Client: The target is the YdhG-like domain-containing protein from Aeromicrobium.

Target sequence: MDTDRNDDGPPAPETVEDYITAMPSYDVAPRLVQMRATLRAALPDAEEVLSHGLPAYRQHGVVVVQFSGHDDWTALHVFPPGPVLTRFAEALQPHAVARTAIRFSLDEPLPTALVHDIAVFRLGEAAAYAARKRERR

Starting minibinder: QNLFDFDFDKPNDDLESVFEQIDTIRRKAKSREELRERLEEFLEKVREKYPEHAENVEMVVEYVLQ

Modelled complex:
């Protein structure tokens, strides 16, 4: 199984491992490994998938968070962004935010505690949504 | 509003485009009733074209309408 990836080049990415391994930048892949480990610890019951080519964590019927790698930064994607930006406003001050993406420069350590706490907050939002849907029945 | 320009190949483009369209609806609606109607129309279009995202978009619509 694993030898097929080494002999003829890898197939198109289908797992988060493959996404991280396919990263062209040497510097970003270790940060994505760190991001993945943090999110798996925060969301132990979530399904880890690629959603439209990006690592994603699904629970309660929705995407809880996604992440991505870029040349000079990693990103945590939150949808909706507003509640996260309000709850974590102070901790997010040093980080660039582009609508739904919180960007973490490779020039600084990944703030794993913040990433963990954002994921847990998003899981709470997802759980509340699922509970409201069940009660409307 | 142009839902069909939405591109799911890049992380920031597809989610940001959906959020931008919701935000545009919020800015242009002249009443809470119009806001609800326009957002529900948008959600139905998302269900047709991008069903994988429909539940997440519904969650955002609920947040906006609370």
């Amino acid at each position: 199984m694993d030898t097929d990836r080494n002999d003829d080049g890898p197939p198109a990415p289908e797992t988060v491992e493959d996404y991280i391994t396919a990263m062209p930048s040497y510097d970003v892949a270790p940060r994505l490994v760190q991001m993945r480990a943090t999110l798996r610890a925060a969301l132990p019951d979530a399904e880890e998938v690629l959603s439209h080519g990006l690592p994603a964590y699904r629970q309660h019927g929705v995407v809880v968070v996604q992440f991505s790698g870029h040349d000079d930064w990693t990103a945590l994607h939150v949808f909706p962004p507003g509640p996260v930006l309000t709850r974590f406003a102070e901790a997010l001050q040093p980080h660039a935010v582009a609508r739904t993406a919180i960007r973490f420069s490779l020039d600084e350590p990944l703030p794993t505690a913040l990433v963990h706490d954002i994921a847990v907050f998003r899981l709470g939002e997802a759980a509340a949504y699922a509970a409201r849907k069940r009660e409307r029945r | 509003q142009n839902l069909f320009d939405f591109d799911f190949d890049k992380p920031n483009d597809d989610l940001e485009s959906v959020f931008e369209q919701i935000d545009t609806i919020r800015r242009k609606a002249k009443s809470r009733e119009e806001l609800r109607e326009r957002l529900e129309e948008f959600l139905e279009k998302v269900r047709e074209k991008y069903p994988e995202h429909a539940e997440n978009v519904e969650m955002v619509v609920e947040y906006v309408l609370q």

Consultant: All structures and outcomes here are computed predictions, untested by experiment.

Client: The first round changes the binder's third helix: V to K at position 57 and V to Y at position 60. How does it fare?

Consultant: It ranks worse, so the start remains the reference, our best design so far. Neither is placed reliably on the target, so contacts cannot explain the difference.

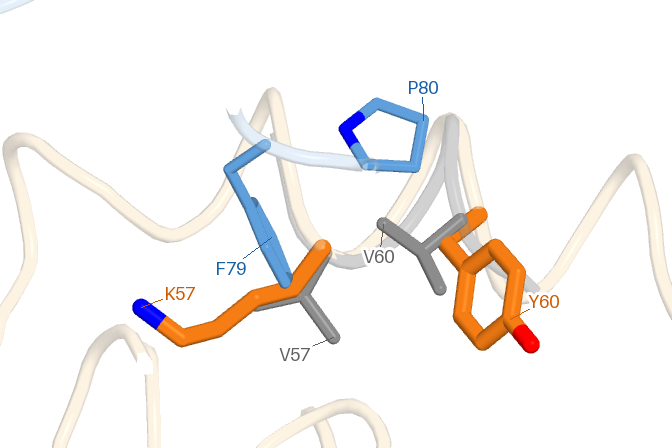
V to K at position 57 and V to Y at position 60, with old side chains gray, new ones orange, and target F79 and P80 blue. Throughout, dashed lines are the polar contacts of just the one model drawn; the text goes by what most predictions agree on, which may be fewer bonds.

Client: What about D to V at position 13, in a loop?

Consultant: The calculation favors it, and it becomes the reference. The binder now takes a defined position, with its V13 grazing target H52. So light a contact suggests that shedding the charge or altering the loop matters more than new packing.

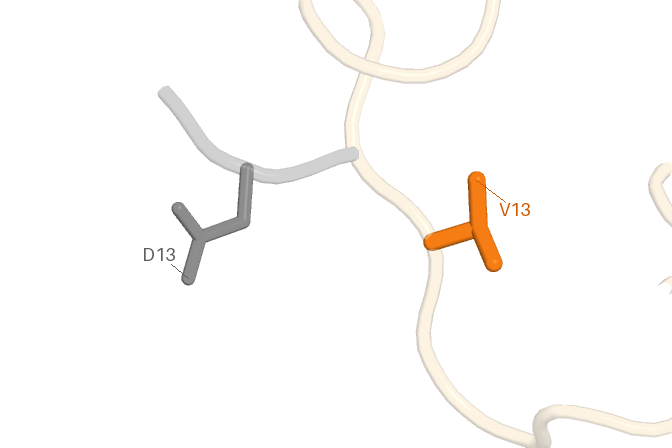
D to V at position 13, with the old binder laid onto the new pose and no target residue near enough to draw.

Client: E to A at position 20, in the first helix, with N to F at position 56, in the third?

Consultant: That ranks far worse. Binder E20 forms a salt bridge with target R99, while binder N56 rests against target V62 and V63, hydrogen bonding to the V63 backbone. Neither replacement can make those polar contacts, and the placement becomes uncertain.

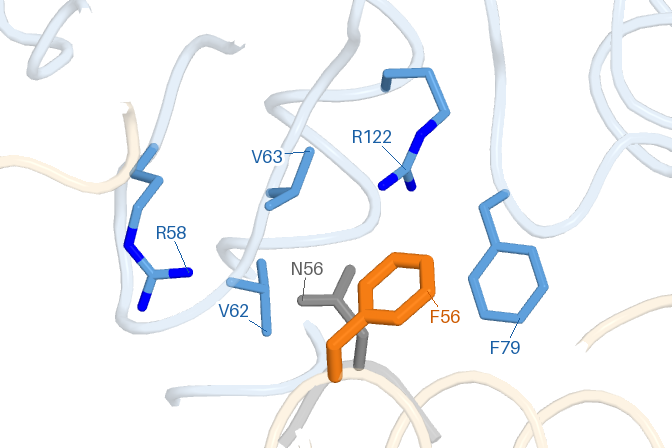
N to F at position 56, laid onto the earlier pose, near target V62, V63 and F79.

Client: F to T at position 19, in the first helix?

Consultant: The ranking is essentially unchanged, and the reference stays. Binder F19 covers target F79, P80, P81 and T100, whereas threonine reaches only F79. The contacts don't explain why that loss is tolerated.

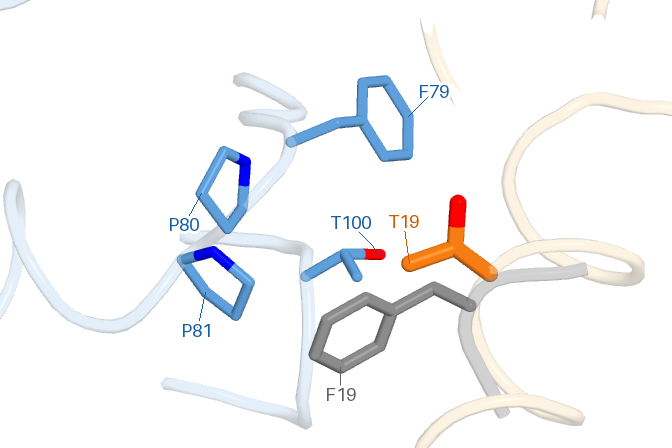
F to T at position 19, beside target F79, P80, P81 and T100.

Client: F to A at position 19, with N to D at position 56?

Consultant: This pair is disfavored, and has no dependable placement. Alanine removes the ring, and aspartate, though shaped like asparagine, cannot donate a hydrogen bond to the target backbone. Either could be responsible.

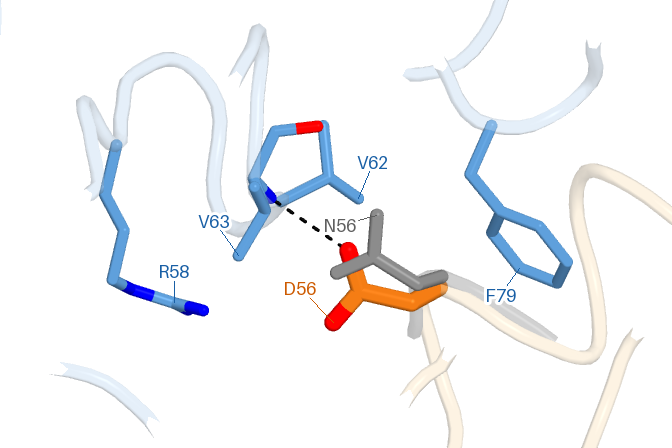
N to D at position 56, near target R58, V62, V63 and F79.

Client: E to L at position 62, in the third helix?

Consultant: It is expected to reduce affinity. Leucine still lies against target Y129 but gives up the salt bridges to target R132 and R136, so negative charge seems useful here.

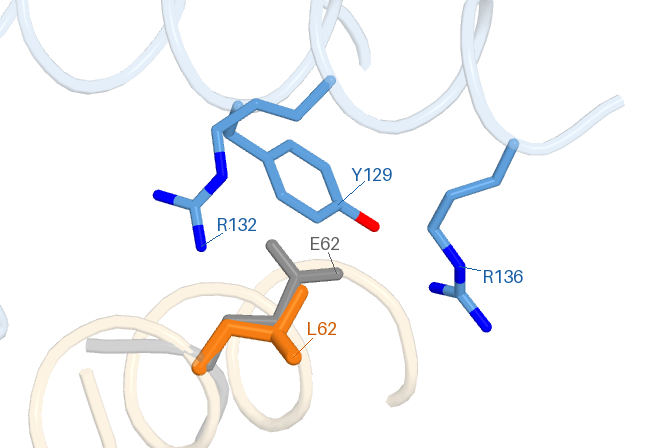
E to L at position 62, with target Y129, R132 and R136.

Client: L to F at position 15, in the first helix, and E to F at position 58, in the third?

Consultant: Together they rank worse. In the reference, binder L15 sits against target V63 and F79, and binder E58 hydrogen bonds to target Y129 and pairs with K133. The variant's placement is unreliable, perhaps from added bulk, lost polar contacts or both.

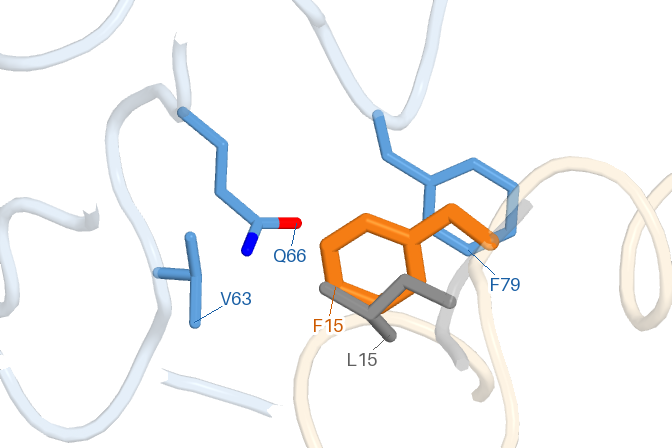
L to F at position 15, near target V63, Q66 and F79.

Client: What does N to V at position 56 do alone?

Consultant: It is strongly disfavored, and the binder no longer settles into a clear position. Valine is similar in size but lacks the amide, which suggests that the hydrogen bond to the target V63 backbone is an anchor.

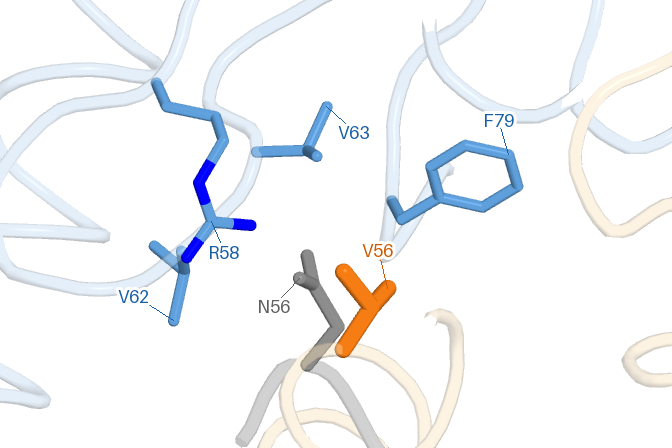
N to V at position 56, with target R58, V62, V63 and F79.

Client: H to F at position 53, also in the third helix, with N to S at position 56?

Consultant: This round ranks worse. Phenylalanine keeps histidine's contact with target H52. Serine preserves the bond to the target V63 backbone but loses the packing against V62 and V63, so a hydrogen bond alone may not suffice, although the two mutations aren't separated.

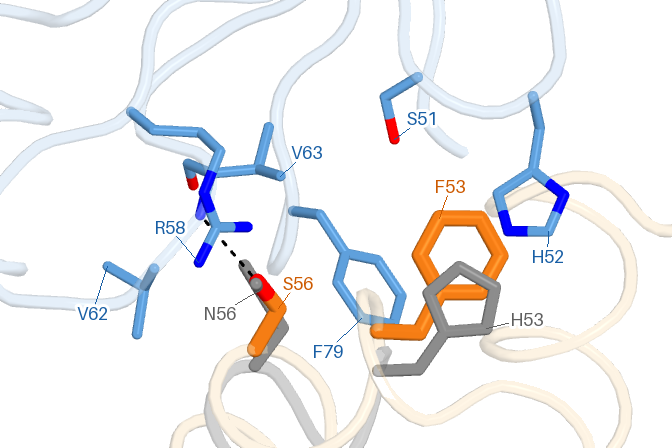
H to F at position 53 and N to S at position 56, near target H52, V62 and V63.

Client: D to T at position 14, in the loop, and E to D at position 55, in the third helix?

Consultant: These are expected to enhance affinity, and both carry forward. Binder D55 keeps the hydrogen bond to target Y129 and the salt bridge to K133, and the shorter side chain also nestles against Y129. Binder position 14 eases away from target H52 as binder N12 moves in, while binder E58 loses its bridge to K133. Neither mutation can be credited alone.

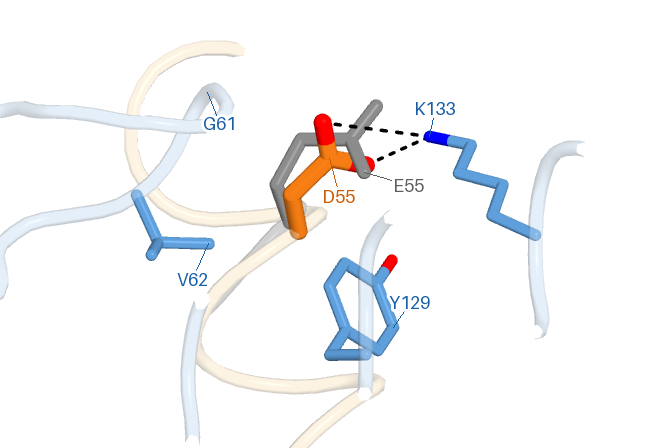
E to D at position 55, with target G61, V62, Y129 and K133.

Client: E to Y at position 16, in the first helix, with V to S at position 60?

Consultant: That ranks better and becomes the reference. Binder Y16 only brushes target H77, F79 and T100, and binder S60 gives up valine's packing against F79 and P80, just skimming P80. The benefit may be indirect: binder N56 gains a hydrogen bond to the target F79 backbone, and binder M59 reaches target P80 and E125, though binder Y63 leaves P80.

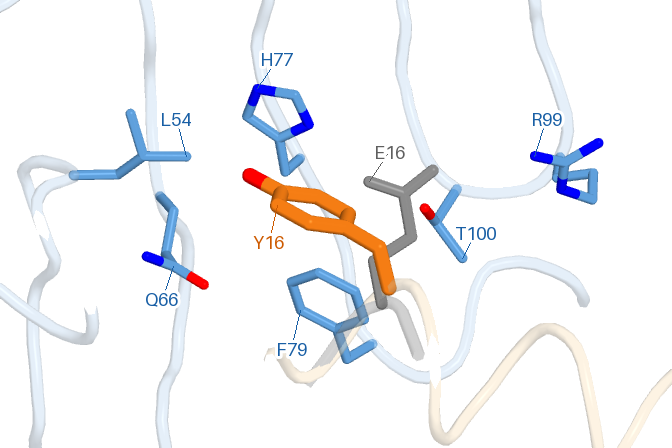
E to Y at position 16, near target H77, F79 and T100.

Client: And L to F at position 15, now by itself?

Consultant: A large drop in affinity is predicted. The ring retains leucine's contacts with target V63 and F79 and adds Q66, but binder F19 comes off target P80. Despite new contacts elsewhere, phenylalanine probably fits this spot poorly.

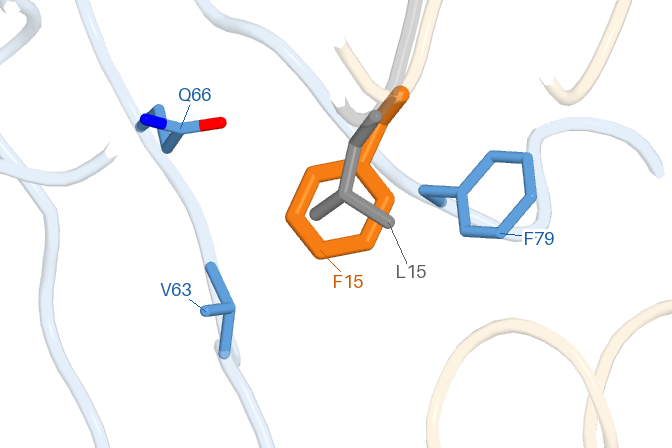
L to F at position 15, beside target V63, Q66 and F79.

Client: In the loop, N to P at position 12 and V to K at position 13?

Consultant: The calculation strongly disfavors them. The backbone hydrogen bond to target H52 moves from binder position 13 to 12, and the lysine only grazes target S51 and H52. Binder N56 also loses its bond to target F79, so reshaping the loop may disturb the wider interface.

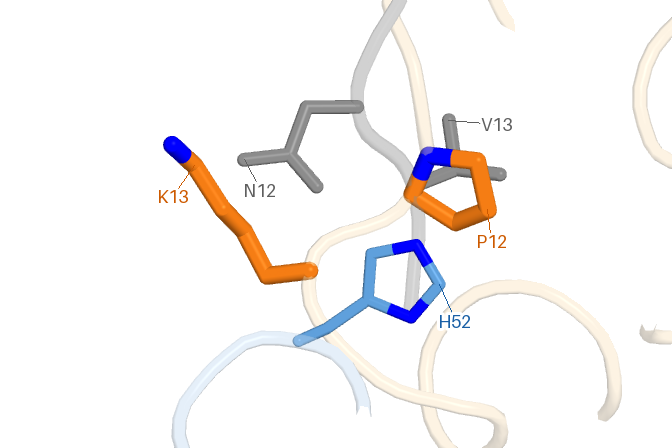
N to P at position 12 and V to K at position 13, with target H52.

Client: L to A at position 15?

Consultant: It ranks far worse. Alanine makes no lasting contact where leucine meets target V63 and F79. The binder shifts, its V13 losing the bond to target H52, and its F19 and N56 losing some packing. With phenylalanine also disfavored, this site appears to need leucine's size and shape.

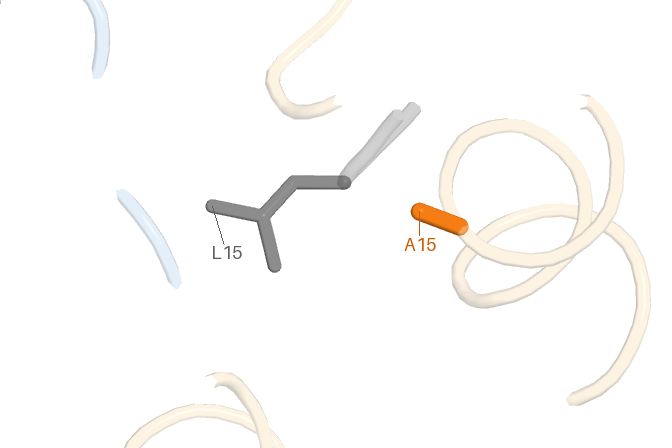
L to A at position 15, with the old binder laid onto the new pose and no target residue near enough to draw.

Client: Y to E at position 16, with E to S at position 20?

Consultant: This pair is favored and gives the new reference. Binder position 16 touches the target only lightly with either residue. Binder S20 sits against target R99, which glutamate hardly reaches in the preceding reference. That closer fit may help, but its effect isn't isolated.

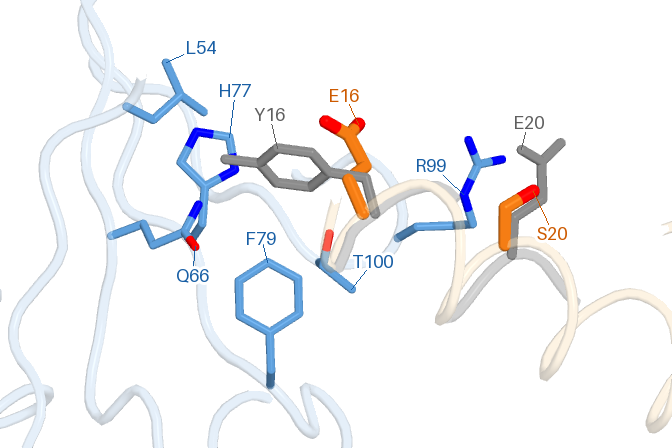
Y to E at position 16 and E to S at position 20, near target H77, F79, R99 and T100.

Client: E to G at position 16, and M to E at position 59, in the third helix?

Consultant: They are expected to reduce affinity sharply. Binder M59 spans target V62, P80, E125 and Y129. Glutamate keeps Y129 and gains a salt bridge to target R122, but loses the other packing and brings its charge close to the acidic E125. Glycine may also loosen the first helix.

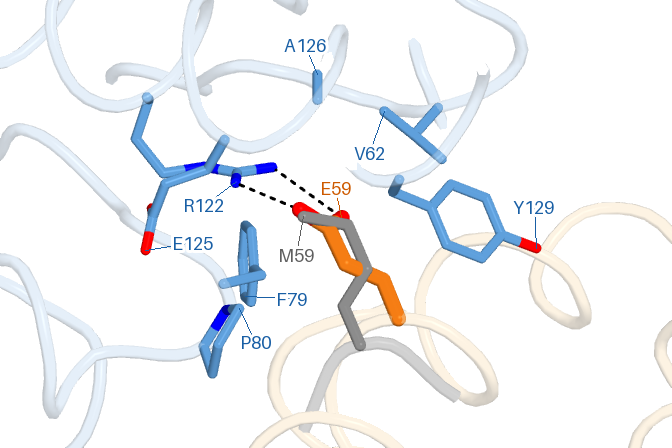
M to E at position 59, among target V62, P80, R122, E125 and Y129.

Client: F to Q at position 19?

Consultant: It ranks worse. Glutamine keeps target F79, P81 and T100 but trades P80 for R99, and binder D23 loses its packing against R99. Since threonine is tolerated in an earlier reference, that rearrangement may matter more than the missing ring.

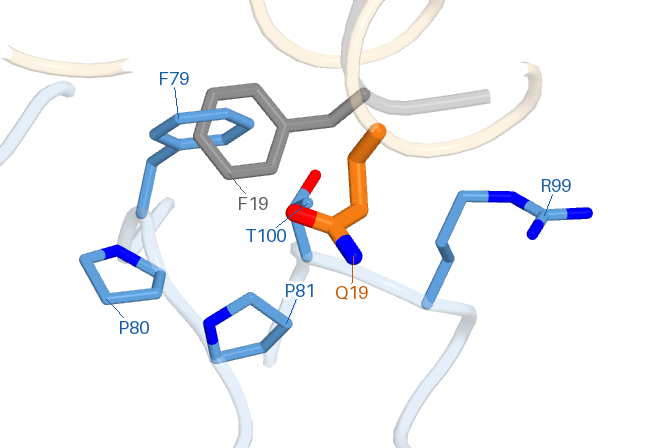
F to Q at position 19, with target F79, P80, P81, R99 and T100.

Client: F to L at position 19, with N to V at position 56?

Consultant: This round is heavily disfavored. Binder L19 merely skims target P81 and T100, and binder V56 loses the backbone bonds to target V63 and F79. The loop's bonds to target H52 disappear too. Given its earlier effect alone, valine could account for much of this.

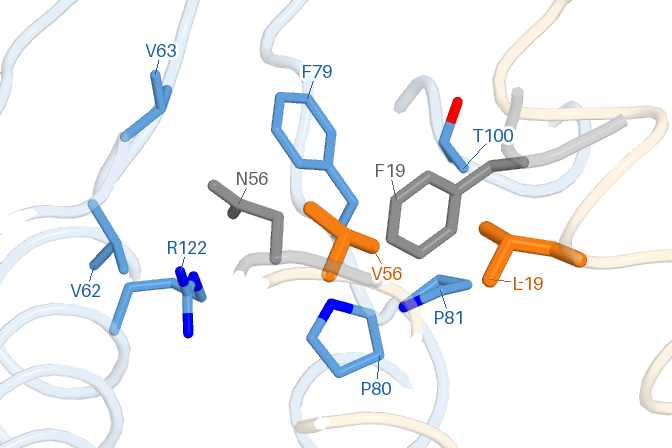
F to L at position 19 and N to V at position 56, near target V63, F79, P81 and T100.

Client: N to P at position 12, with M to E at position 59?

Consultant: Lower affinity is expected. Proline forfeits binder N12's hydrogen bond to target H52, and glutamate again exchanges most of methionine's packing for a bridge to target R122. Binder V13 and N56 also lose their bonds to target H52 and F79, respectively. Either mutation could contribute.

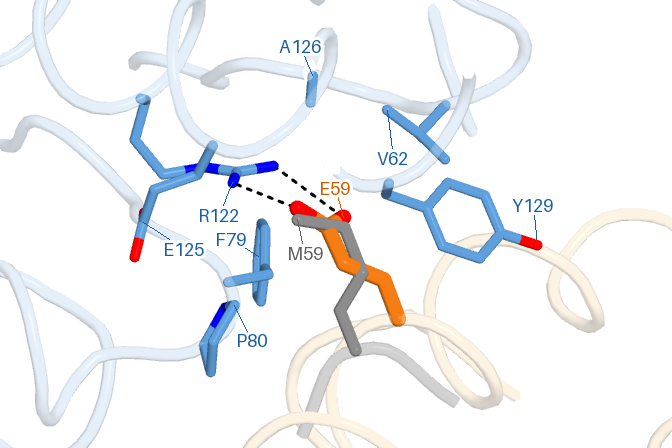
M to E at position 59, beside target V62, P80, R122, E125 and Y129.

Client: Which design is best overall?

Consultant: The reference from round 15, which ranks far better than the start and has a confidently predicted interface. It carries D to V at position 13, D to T at position 14, E to S at position 20, E to D at position 55 and V to S at position 60.

Its sequence: QNLFDFDFDKPNVTLESVFSQIDTIRRKAKSREELRERLEEFLEKVREKYPEHADNVEMSVEYVLQ

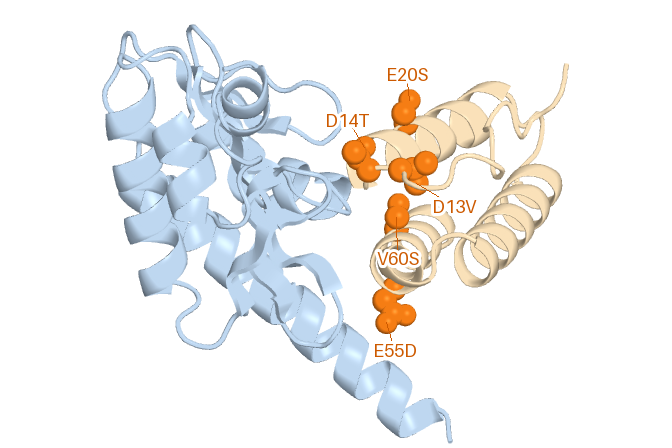
The whole final complex, with the target pale blue, the binder pale orange and side chains that differ from the start as orange spheres.

Client: So what does this target want from a binder?

Consultant: The predictions favor a closely fitted center around target V63 and F79: asparagine at binder position 56 to bond with their backbone, and leucine at 15 to lie against them. Beside these, methionine at 59 spans target V62, P80 and Y129, though the evidence for it comes from paired mutations. Phenylalanine at 19 covers target F79 to P81, with threonine tolerated in one setting.

At the edges, they favor acidic residues at binder positions 55, 58 and 62, facing target Y129, R132, K133 and R136, and binder S20 and D23 against target R99. The binder loop holds target H52 through N12 and the backbone of V13, where valine is preferred to aspartate.

They argue against replacing binder N56, enlarging or shrinking L15, putting glutamine at 19 or leucine at 62, and, less certainly, proline at 12 or glutamate at 59.